Mutating a minibinder against the bactofilin CcmA

A methionine, with its long, flexible, nonpolar side chain, lies between a glutamate and a histidine on a strand of the target site. The target was CcmA from Cupriavidus, a cytoskeletal protein of the bactofilin family, and the binder was an 87-residue minibinder.

Target sequence, possibly one domain of the protein: MFSKKKGLSIDTLIGADAVIVGDVTFAGGLRLDGRVRGNVTGTEGKPSMLVLSEKAVIEGEVRVGHLILNGSVTGPVHAAELLELQPNARVYGEVHYAALEMHQGALVEGRLVPLAQGEPKALPNLSAPAAVAAELVEADRKDVSQPDAPEAA

Starting binder sequence: MIASLFDADGNELASTRSDPDEDGNYSVTFTDDDGDPIFEVEMTKDADDPNGYSVRLQALPGKDYRFLVDHYFADGEFTLEIYILEQ

A model of the two together, with the target as the first chain:
């Protein structure tokens, strides 16, 4: 019996002694403990989760669905679904996010760029934003009058 | 500029409406019940980006708080919302 619901499965591991000069493209879960000088990008049309450990360093652009960061990124960050900054996280650059969680100790220094002009699709909820966003898109335009999510899914 | 702190249930714990100084700078520090600073925000309006701000968001070390941070821009007002989440 496997318990794979608590975190996304890690399909790729880049160990702490690895140094990559160049771009990394992946799908599913990538755990990075080493260093990358280049862009790290999730494959279009597939879910992606990037986990950077405390010693991990990326110098370049990061574009993923979920980013769980406990190391350092210098460059632009796009986290399409969730950006989670753990206690040793440091981000230097522009940050675009749908939901941003910061643990104590985390630092963001750079720019927050407002969402593209136009109507927001859905505001992030305190619960599971991806599932809630799917519910909200179709059923209810009136939902904007009450921001509380019901059961905080 | 509005910066507000909420608990996980959405109850407002603190709210600051900061006027910018002459250079457009904002600074806000939130504290917990013990008086310890837990989140710092520094913001400056960028001269090169009429819709952007230079920010420094720092969740301060100490207890194992998690924060959900959201921002939006409406009616010429930049709003920053910070929610304390349970671990």
């Amino acid at each position: 019996m496997f318990s794979k619901k608590k975190g996304l499965s890690i399909d790729t591991l880049i160990g702490a002694d690895a140094v990559i000069v160049g771009d990394v493209t992946f799908a599913g879960g990538l755990r990075l403990d080493g260093r990358v000088r280049g862009n790290v990008t999730g494959t279009e049309g597939k879910p992606s989760m990037l986990v950077l450990s405390e010693k991990a360093v990326i110098e370049g652009e990061v574009r993923v669905g979920h980013l769980i960061l406990n190391g350092s990124v210098t460059g632009p960050v796009h986290a399409a679904e969730l950006l989670e900054l753990q206690p040793n996280a440091r981000v230097y650059g522009e940050v675009h996010y749908a939901a941003l969680e910061m643990h104590q100790g985390a630092l963001v220094e750079g720019r927050l760029v407002p969402l593209a002009q136009g109507e927001p699709k859905a505001l992030p909820n305190l619960s599971a934003p991806a599932a809630v966003a799917a519910e909200l898109v179709e059923a209810d335009r009136k939902d904007v009058s009450q921001p509380d999510a019901p059961e905080a899914a | 500029m509005i910066a507000s702190l909420f608990d996980a249930d959405g109850n407002e714990l603190a709210s600051t409406r900061s006027d910018p100084d002459e250079d457009g700078n904002y600074s806000v520090t939130f504290t917990d019940d013990d008086g310890d600073p837990i989140f710092e925000v520094e913001m400056t309006k960028d001269a090169d980006d009429p819709n952007g701000y230079s920010v420094r968001l720092q969740a301060l070390p100490g207890k194992d708080y998690r924060f959900l941070v959201d921002h939006y821009f409406a009616d010429g007002e930049f709003t920053l919302e910070i929610y304390i989440l349970e671990q």

Every structure and outcome described here was predicted by a model, and none came from an experiment. Each variant was made from the best design so far and compared with it, and all mutations were in the binder.

1. R66->W exchanged a positive side chain on binder strand 6 for a large aromatic one. The starting design had no reliable placement on the target, so R66 had no assignable partners. The mutation left the predicted hold on the target looser. The variant could not be placed reliably either, so no contact explained the loss.

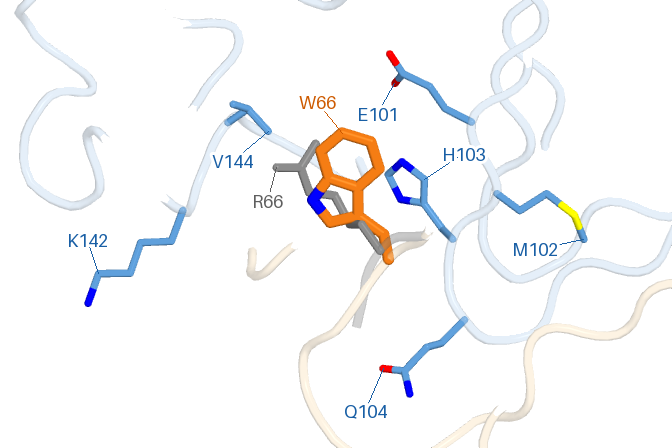
R66->W with the old binder laid onto the new pose, showing the old side chain in gray, the new one in orange, and target E101, M102, H103, Q104, K142 and V144 in blue. The close-ups each come from a single predicted structure, whose polar contacts are dashed; the text counts only contacts that most of the models share.

2. L57->F put an aromatic ring on strand 5, in place of a leucine whose contacts were unknown. Predicted binding suffered. The pose remained uncertain, but keeping the position hydrophobic was evidently not enough.

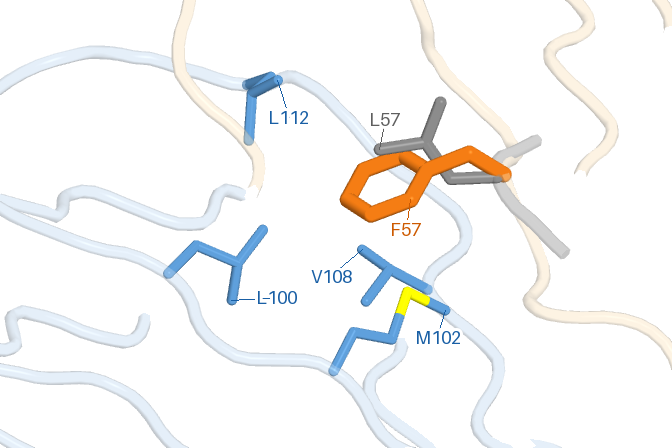
L57->F near target L100, M102, V108 and L112, with the old binder laid onto the new pose.

3. V69->T replaced a methyl group with a hydroxyl on strand 6, where the valine had no established partner. The model suggested a binder less potent at binding the target. No dependable pose emerged. Since the two side chains have nearly the same shape, the added polarity may have been the cost.

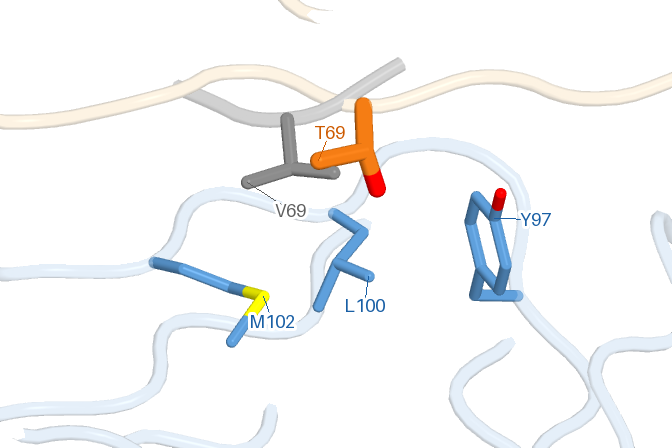
V69->T near target Y97, L100 and M102.

4. A59->I enlarged a small strand 5 residue whose place against the target was unresolved. The computed hold became looser. A branched side chain may have needed more room than the position offered, although there was no trustworthy pose in which to check.

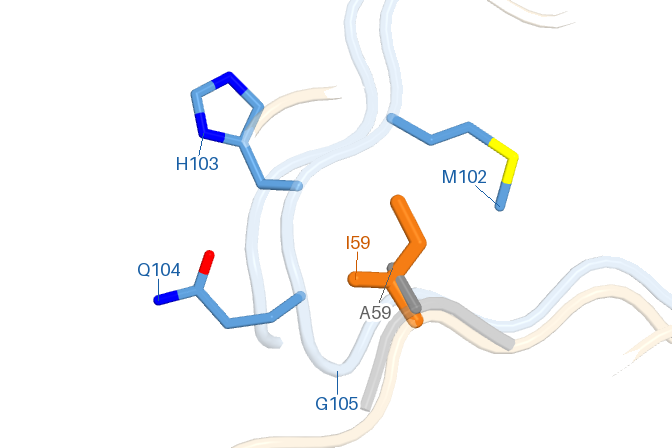
A59->I near target M102, H103, Q104 and G105, with the old binder superposed on the new pose.

5. I38->S on strand 4 and F67->N on strand 6 made two hydrophobic residues polar, neither having any defined target contact. Binding suffered in the prediction, and the placement stayed unsettled. Such swaps can weaken a small protein's own packing, but the effects of these two could not be separated.

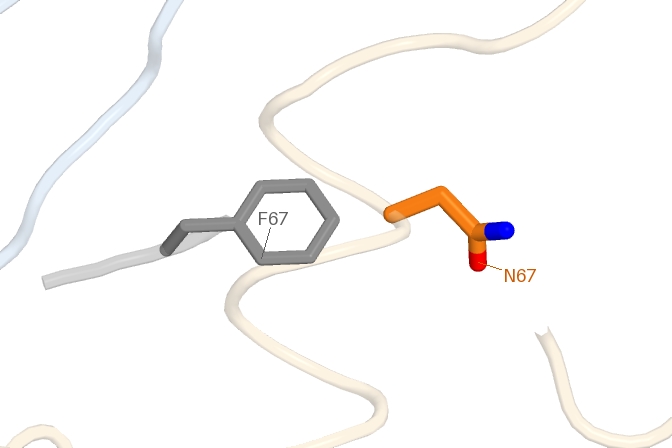
F67->N with the old binder laid onto the new pose and no target residue close enough to draw.

6. G52->R gave a long, charged side chain to a loop glycine with no known partners. The variant was predicted to bind less potently. It also lacked a firm pose, so the cause was unclear, though glycine allows loop conformations that arginine adopts less easily.

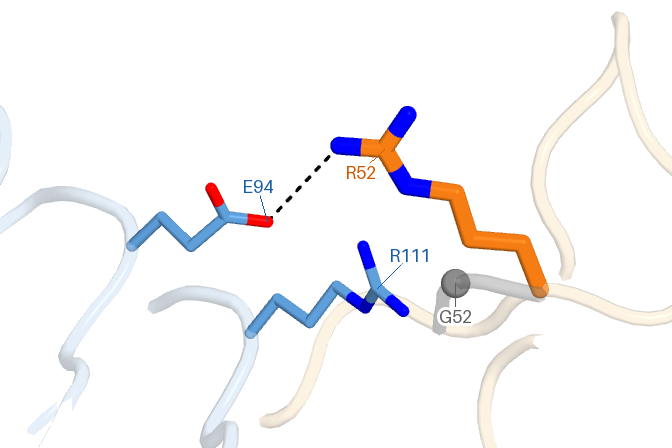
G52->R near target E94 and R111, with the old binder overlaid on the new pose.

7. L57->W returned to the strand 5 leucine, its contacts still undetermined, with the largest aromatic side chain. The modelled hold was looser, and again no clear pose formed. Phenylalanine and tryptophan had both fared worse than leucine, suggesting that bulky rings did not suit this position.

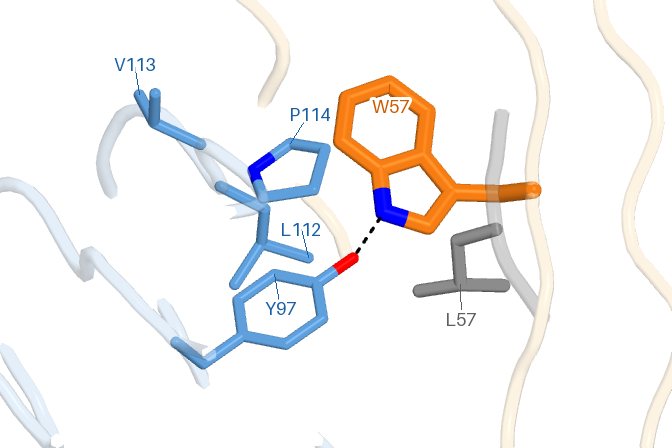
L57->W near target Y97, L112, V113 and P114, with the old binder laid onto the new pose.

8. D46->V removed a negative charge from a loop with no assignable target contact. Predicted binding was essentially unaffected. The binder still had no settled position, and the starting design remained the best design so far.

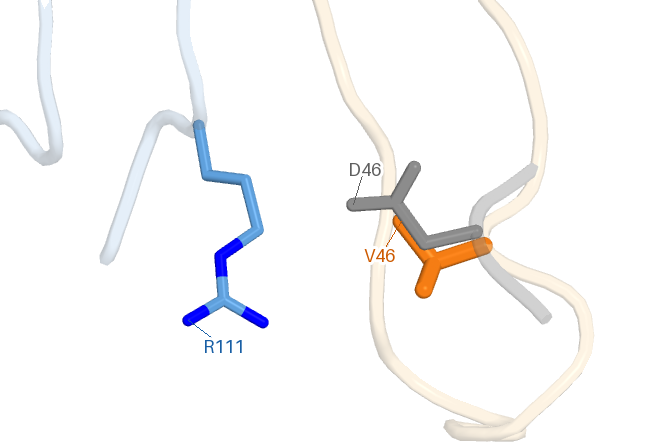
D46->V near target R111, with the old binder superposed on the new pose.

9. S15->F replaced a small polar residue on strand 2, its partners unknown, with a phenyl-bearing one. This rendered the binder more potent at binding in the model. A credible pose now appeared, with F15 resting against target K142 and D143. The ring probably offered a broad surface to the carbon portions of these charged residues, which serine could not. The mutation was carried forward.

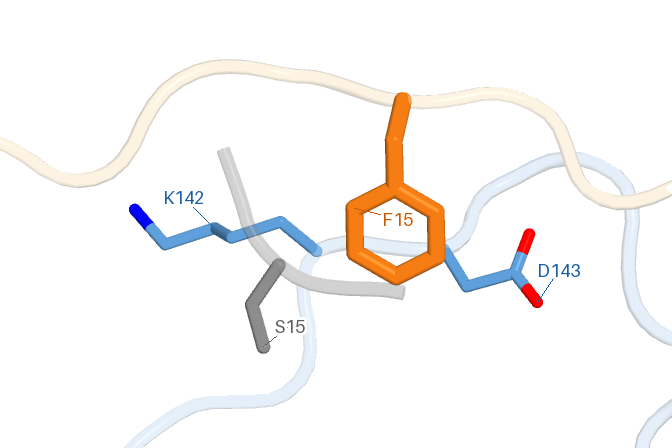
S15->F near target K142 and D143, with the old binder laid onto the new pose.

10. F67->Y added a hydroxyl to a strand 6 residue whose backbone was hydrogen bonded to the backbone of target M102. The predicted hold became far tighter. Y67 kept that bond, while binder Q58 gained hydrogen bonds to the backbone of target G105 and A106. The hydroxyl had no evident target partner, so it may have acted indirectly, by adjusting how the binder's strands met the target. This variant became the best design so far.

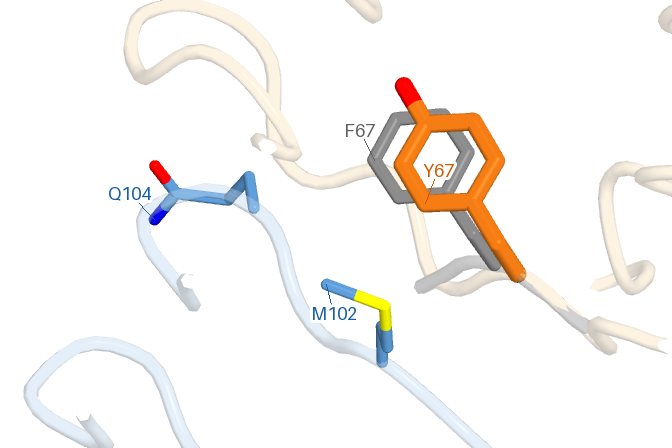
F67->Y near target M102 and Q104.

11. N51->V made a loop residue hydrophobic where the asparagine had no lasting contact with the target. Computed binding stayed about the same. Valine found no stable partner either, which probably explained the indifference, and the mutation was not kept.

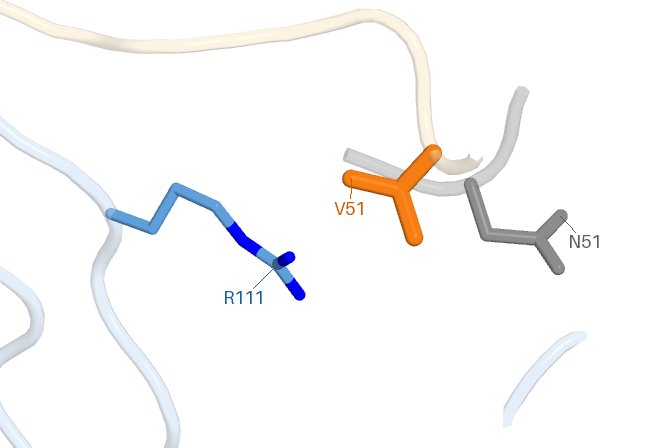
N51->V near target R111, with the old binder overlaid on the new pose.

12. Y67->I substituted a branched aliphatic side chain for the tyrosine that paired, backbone to backbone, with target M102. The binder was expected to be far less potent at binding, and it could no longer be placed with confidence. Isoleucine generally suits strands, so this position seemed to need more than a strand-forming hydrophobic residue.

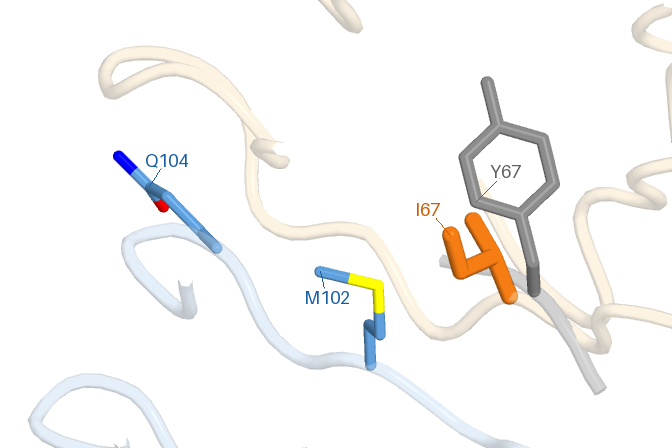
Y67->I near target M102 and Q104.

13. D7->E and E86->D lengthened one acidic loop residue and shortened another, neither of which touched the target consistently. Together they left the predicted hold about as it was. The new residues preserved the charges and likewise made no persistent contact, so the interface probably changed little. Neither was retained.

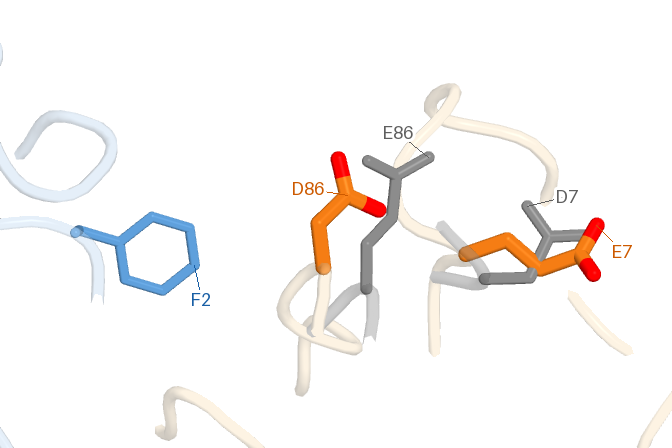
E86->D and D7->E, shown with target F2.

14. K63->W placed a bulky aromatic residue in a loop where lysine only grazed target Q104. Modelled binding suffered. Tryptophan also just brushed Q104, and the pose shifted. The binder had apparently traded a flexible, water-friendly side chain for a ring that found little to lie against.

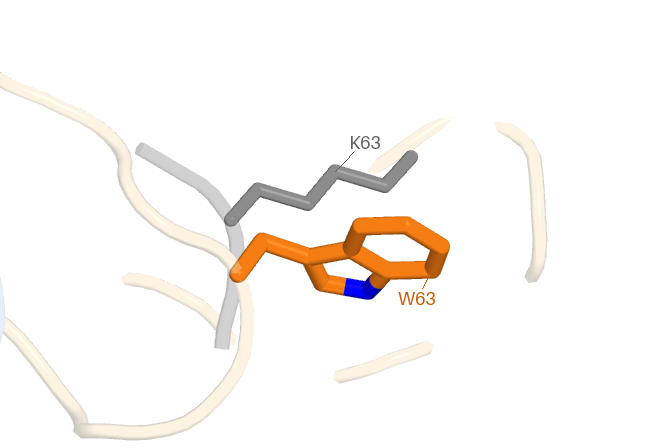
K63->W, with no target residue close enough to draw.

15. F15->E and F73->D turned two aromatic residues acidic. In the best design so far, F15 lay against target R141, K142 and D143 and shared backbone hydrogen bonds with K142 and V144, while F73, on strand 6, only skimmed target Q117. The variant was predicted to be less potent at binding. Neither new residue held a steady contact, the pose moved, and binder T16 lost its packing with target S145, although binder Y83 now met target L123. Loss of the F15 patch was a plausible cause, but F73->D could have contributed.

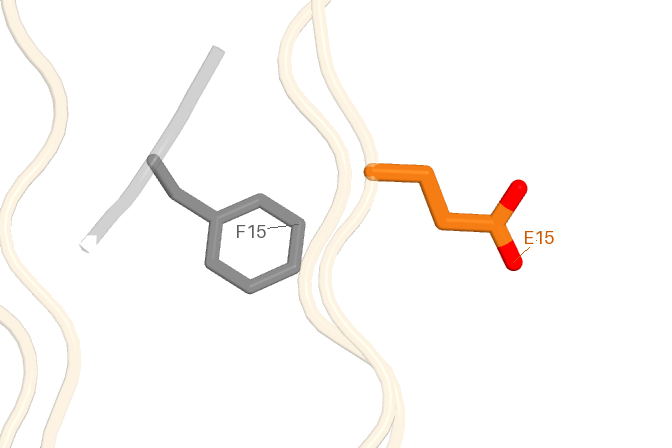
F15->E with the old binder laid onto the new pose and no target residue near enough to show.

16. D70->S and H71->D changed neighbors on strand 6. D70 had made only glancing contact with target Y97 and K121. H71 had hydrogen bonded to target Y97 through both backbone and side chain, and had packed against Y97 and L112. The pair left the computed hold tighter. In a shifted pose, S70 lightly touched Y97, while D71 kept the hydrogen bonds to Y97 and sat against target L112 and P114. A compact carboxylate may have suited the tyrosine's hydroxyl and allowed a better fit, but neither mutation was tested alone. Both were carried forward.

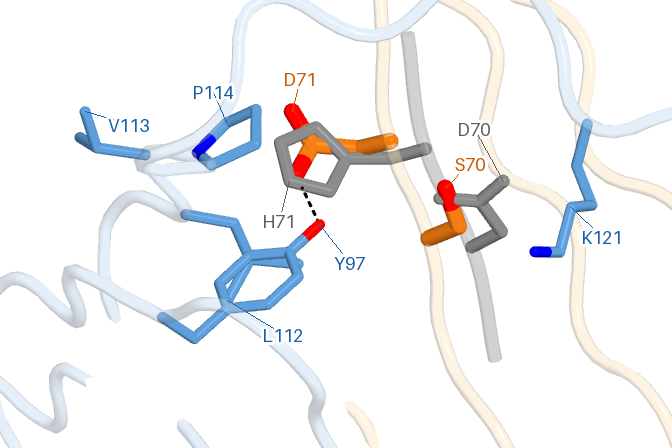
H71->D and D70->S near target Y97, L112, V113, P114 and K121.

17. Y67->F removed the hydroxyl from the residue whose main chain bonded to that of target M102. Predicted binding suffered greatly. F67 kept the bond and even packed against M102, and binder D64 gained a backbone hydrogen bond to target Q104. However, the pose shifted: binder S4 lost its hydrogen bond to target R141, and binder F15 lost both its backbone bond and its packing with target K142. The hydroxyl again seemed to influence how the whole binder was seated.

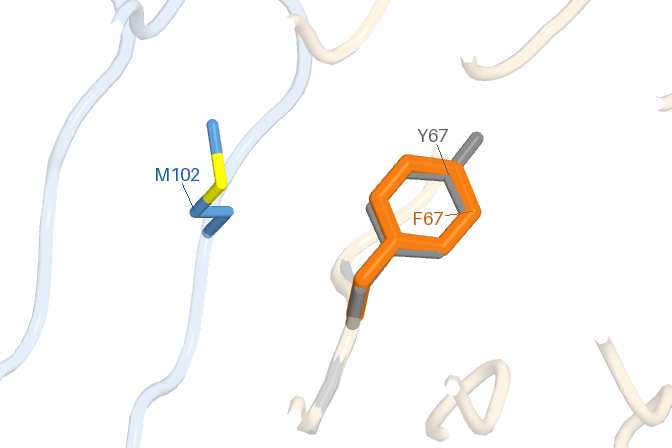
Y67->F near target M102, with the old binder superposed on the new pose.

18. Y67->V put a small branched residue in place of the same tyrosine, the backbone partner of target M102. The model indicated a binder far less potent at binding. As with isoleucine, no reliable pose remained. Taken together, the variants suggested that an aromatic ring here supported a defined pose and that the hydroxyl improved it, though the direct contacts did not show how.

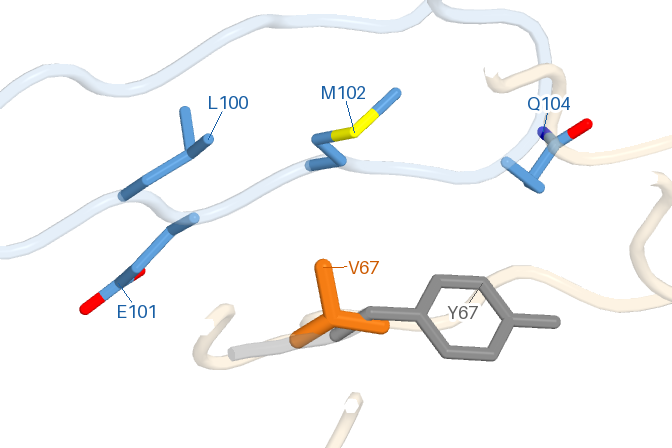
Y67->V near target L100, E101, M102 and Q104, with the variant laid onto the earlier design's pose.

The best design overall was variant 16, which carried S15->F, F67->Y, D70->S and H71->D. Its predicted binding was far better than that of the starting design, and its interface was modelled with confidence.

Final binder sequence: MIASLFDADGNELAFTRSDPDEDGNYSVTFTDDDGDPIFEVEMTKDADDPNGYSVRLQALPGKDYRYLVSDYFADGEFTLEIYILEQ

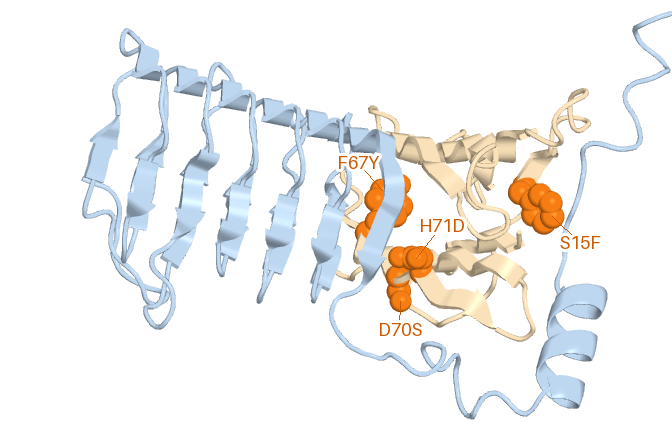
The whole final complex, with the target in pale blue, the binder in pale orange and the side chains that differ from the start as orange spheres.

Against this target, the predictions favored a binder whose strands paired with the target's backbone. Binder V55, L57 and A59 bonded in this way along target G110, V108, A106 and G105, while binder Y65, Y67 and V69 paired with target Q104, M102 and L100. The target's methionine, M102, was met by the nonpolar side chains of binder F39, L57 and V69. Polar contacts flanked this center, with binder R66 forming a salt bridge to target E101 and binder Q58 reaching the backbone of target G105 and A106. The clearest preference was for tyrosine at binder position 67, where phenylalanine, isoleucine and valine were all predicted to bind far worse.

The predictions also favored phenylalanine at binder position 15, against the target loop from R141 to S145. Salt bridges from binder E12 to target R141 and from binder R17 to target D143 accompanied it, although those positions were never varied. Near target Y97, L112 and P114, the preferred pair was serine at binder position 70 with a hydrogen-bonding aspartate at 71.

The changes to avoid, according to the model, were large rings at binder positions 57, 63 and 66, isoleucine at 59, threonine at 69 and arginine at 52, along with polar residues at 38 and 67 together or acidic ones at 15 and 73 together. Most of these were tried before a reliable pose existed, so their structural causes remained uncertain. The loop mutations at 7, 46, 51 and 86 offered no predicted gain.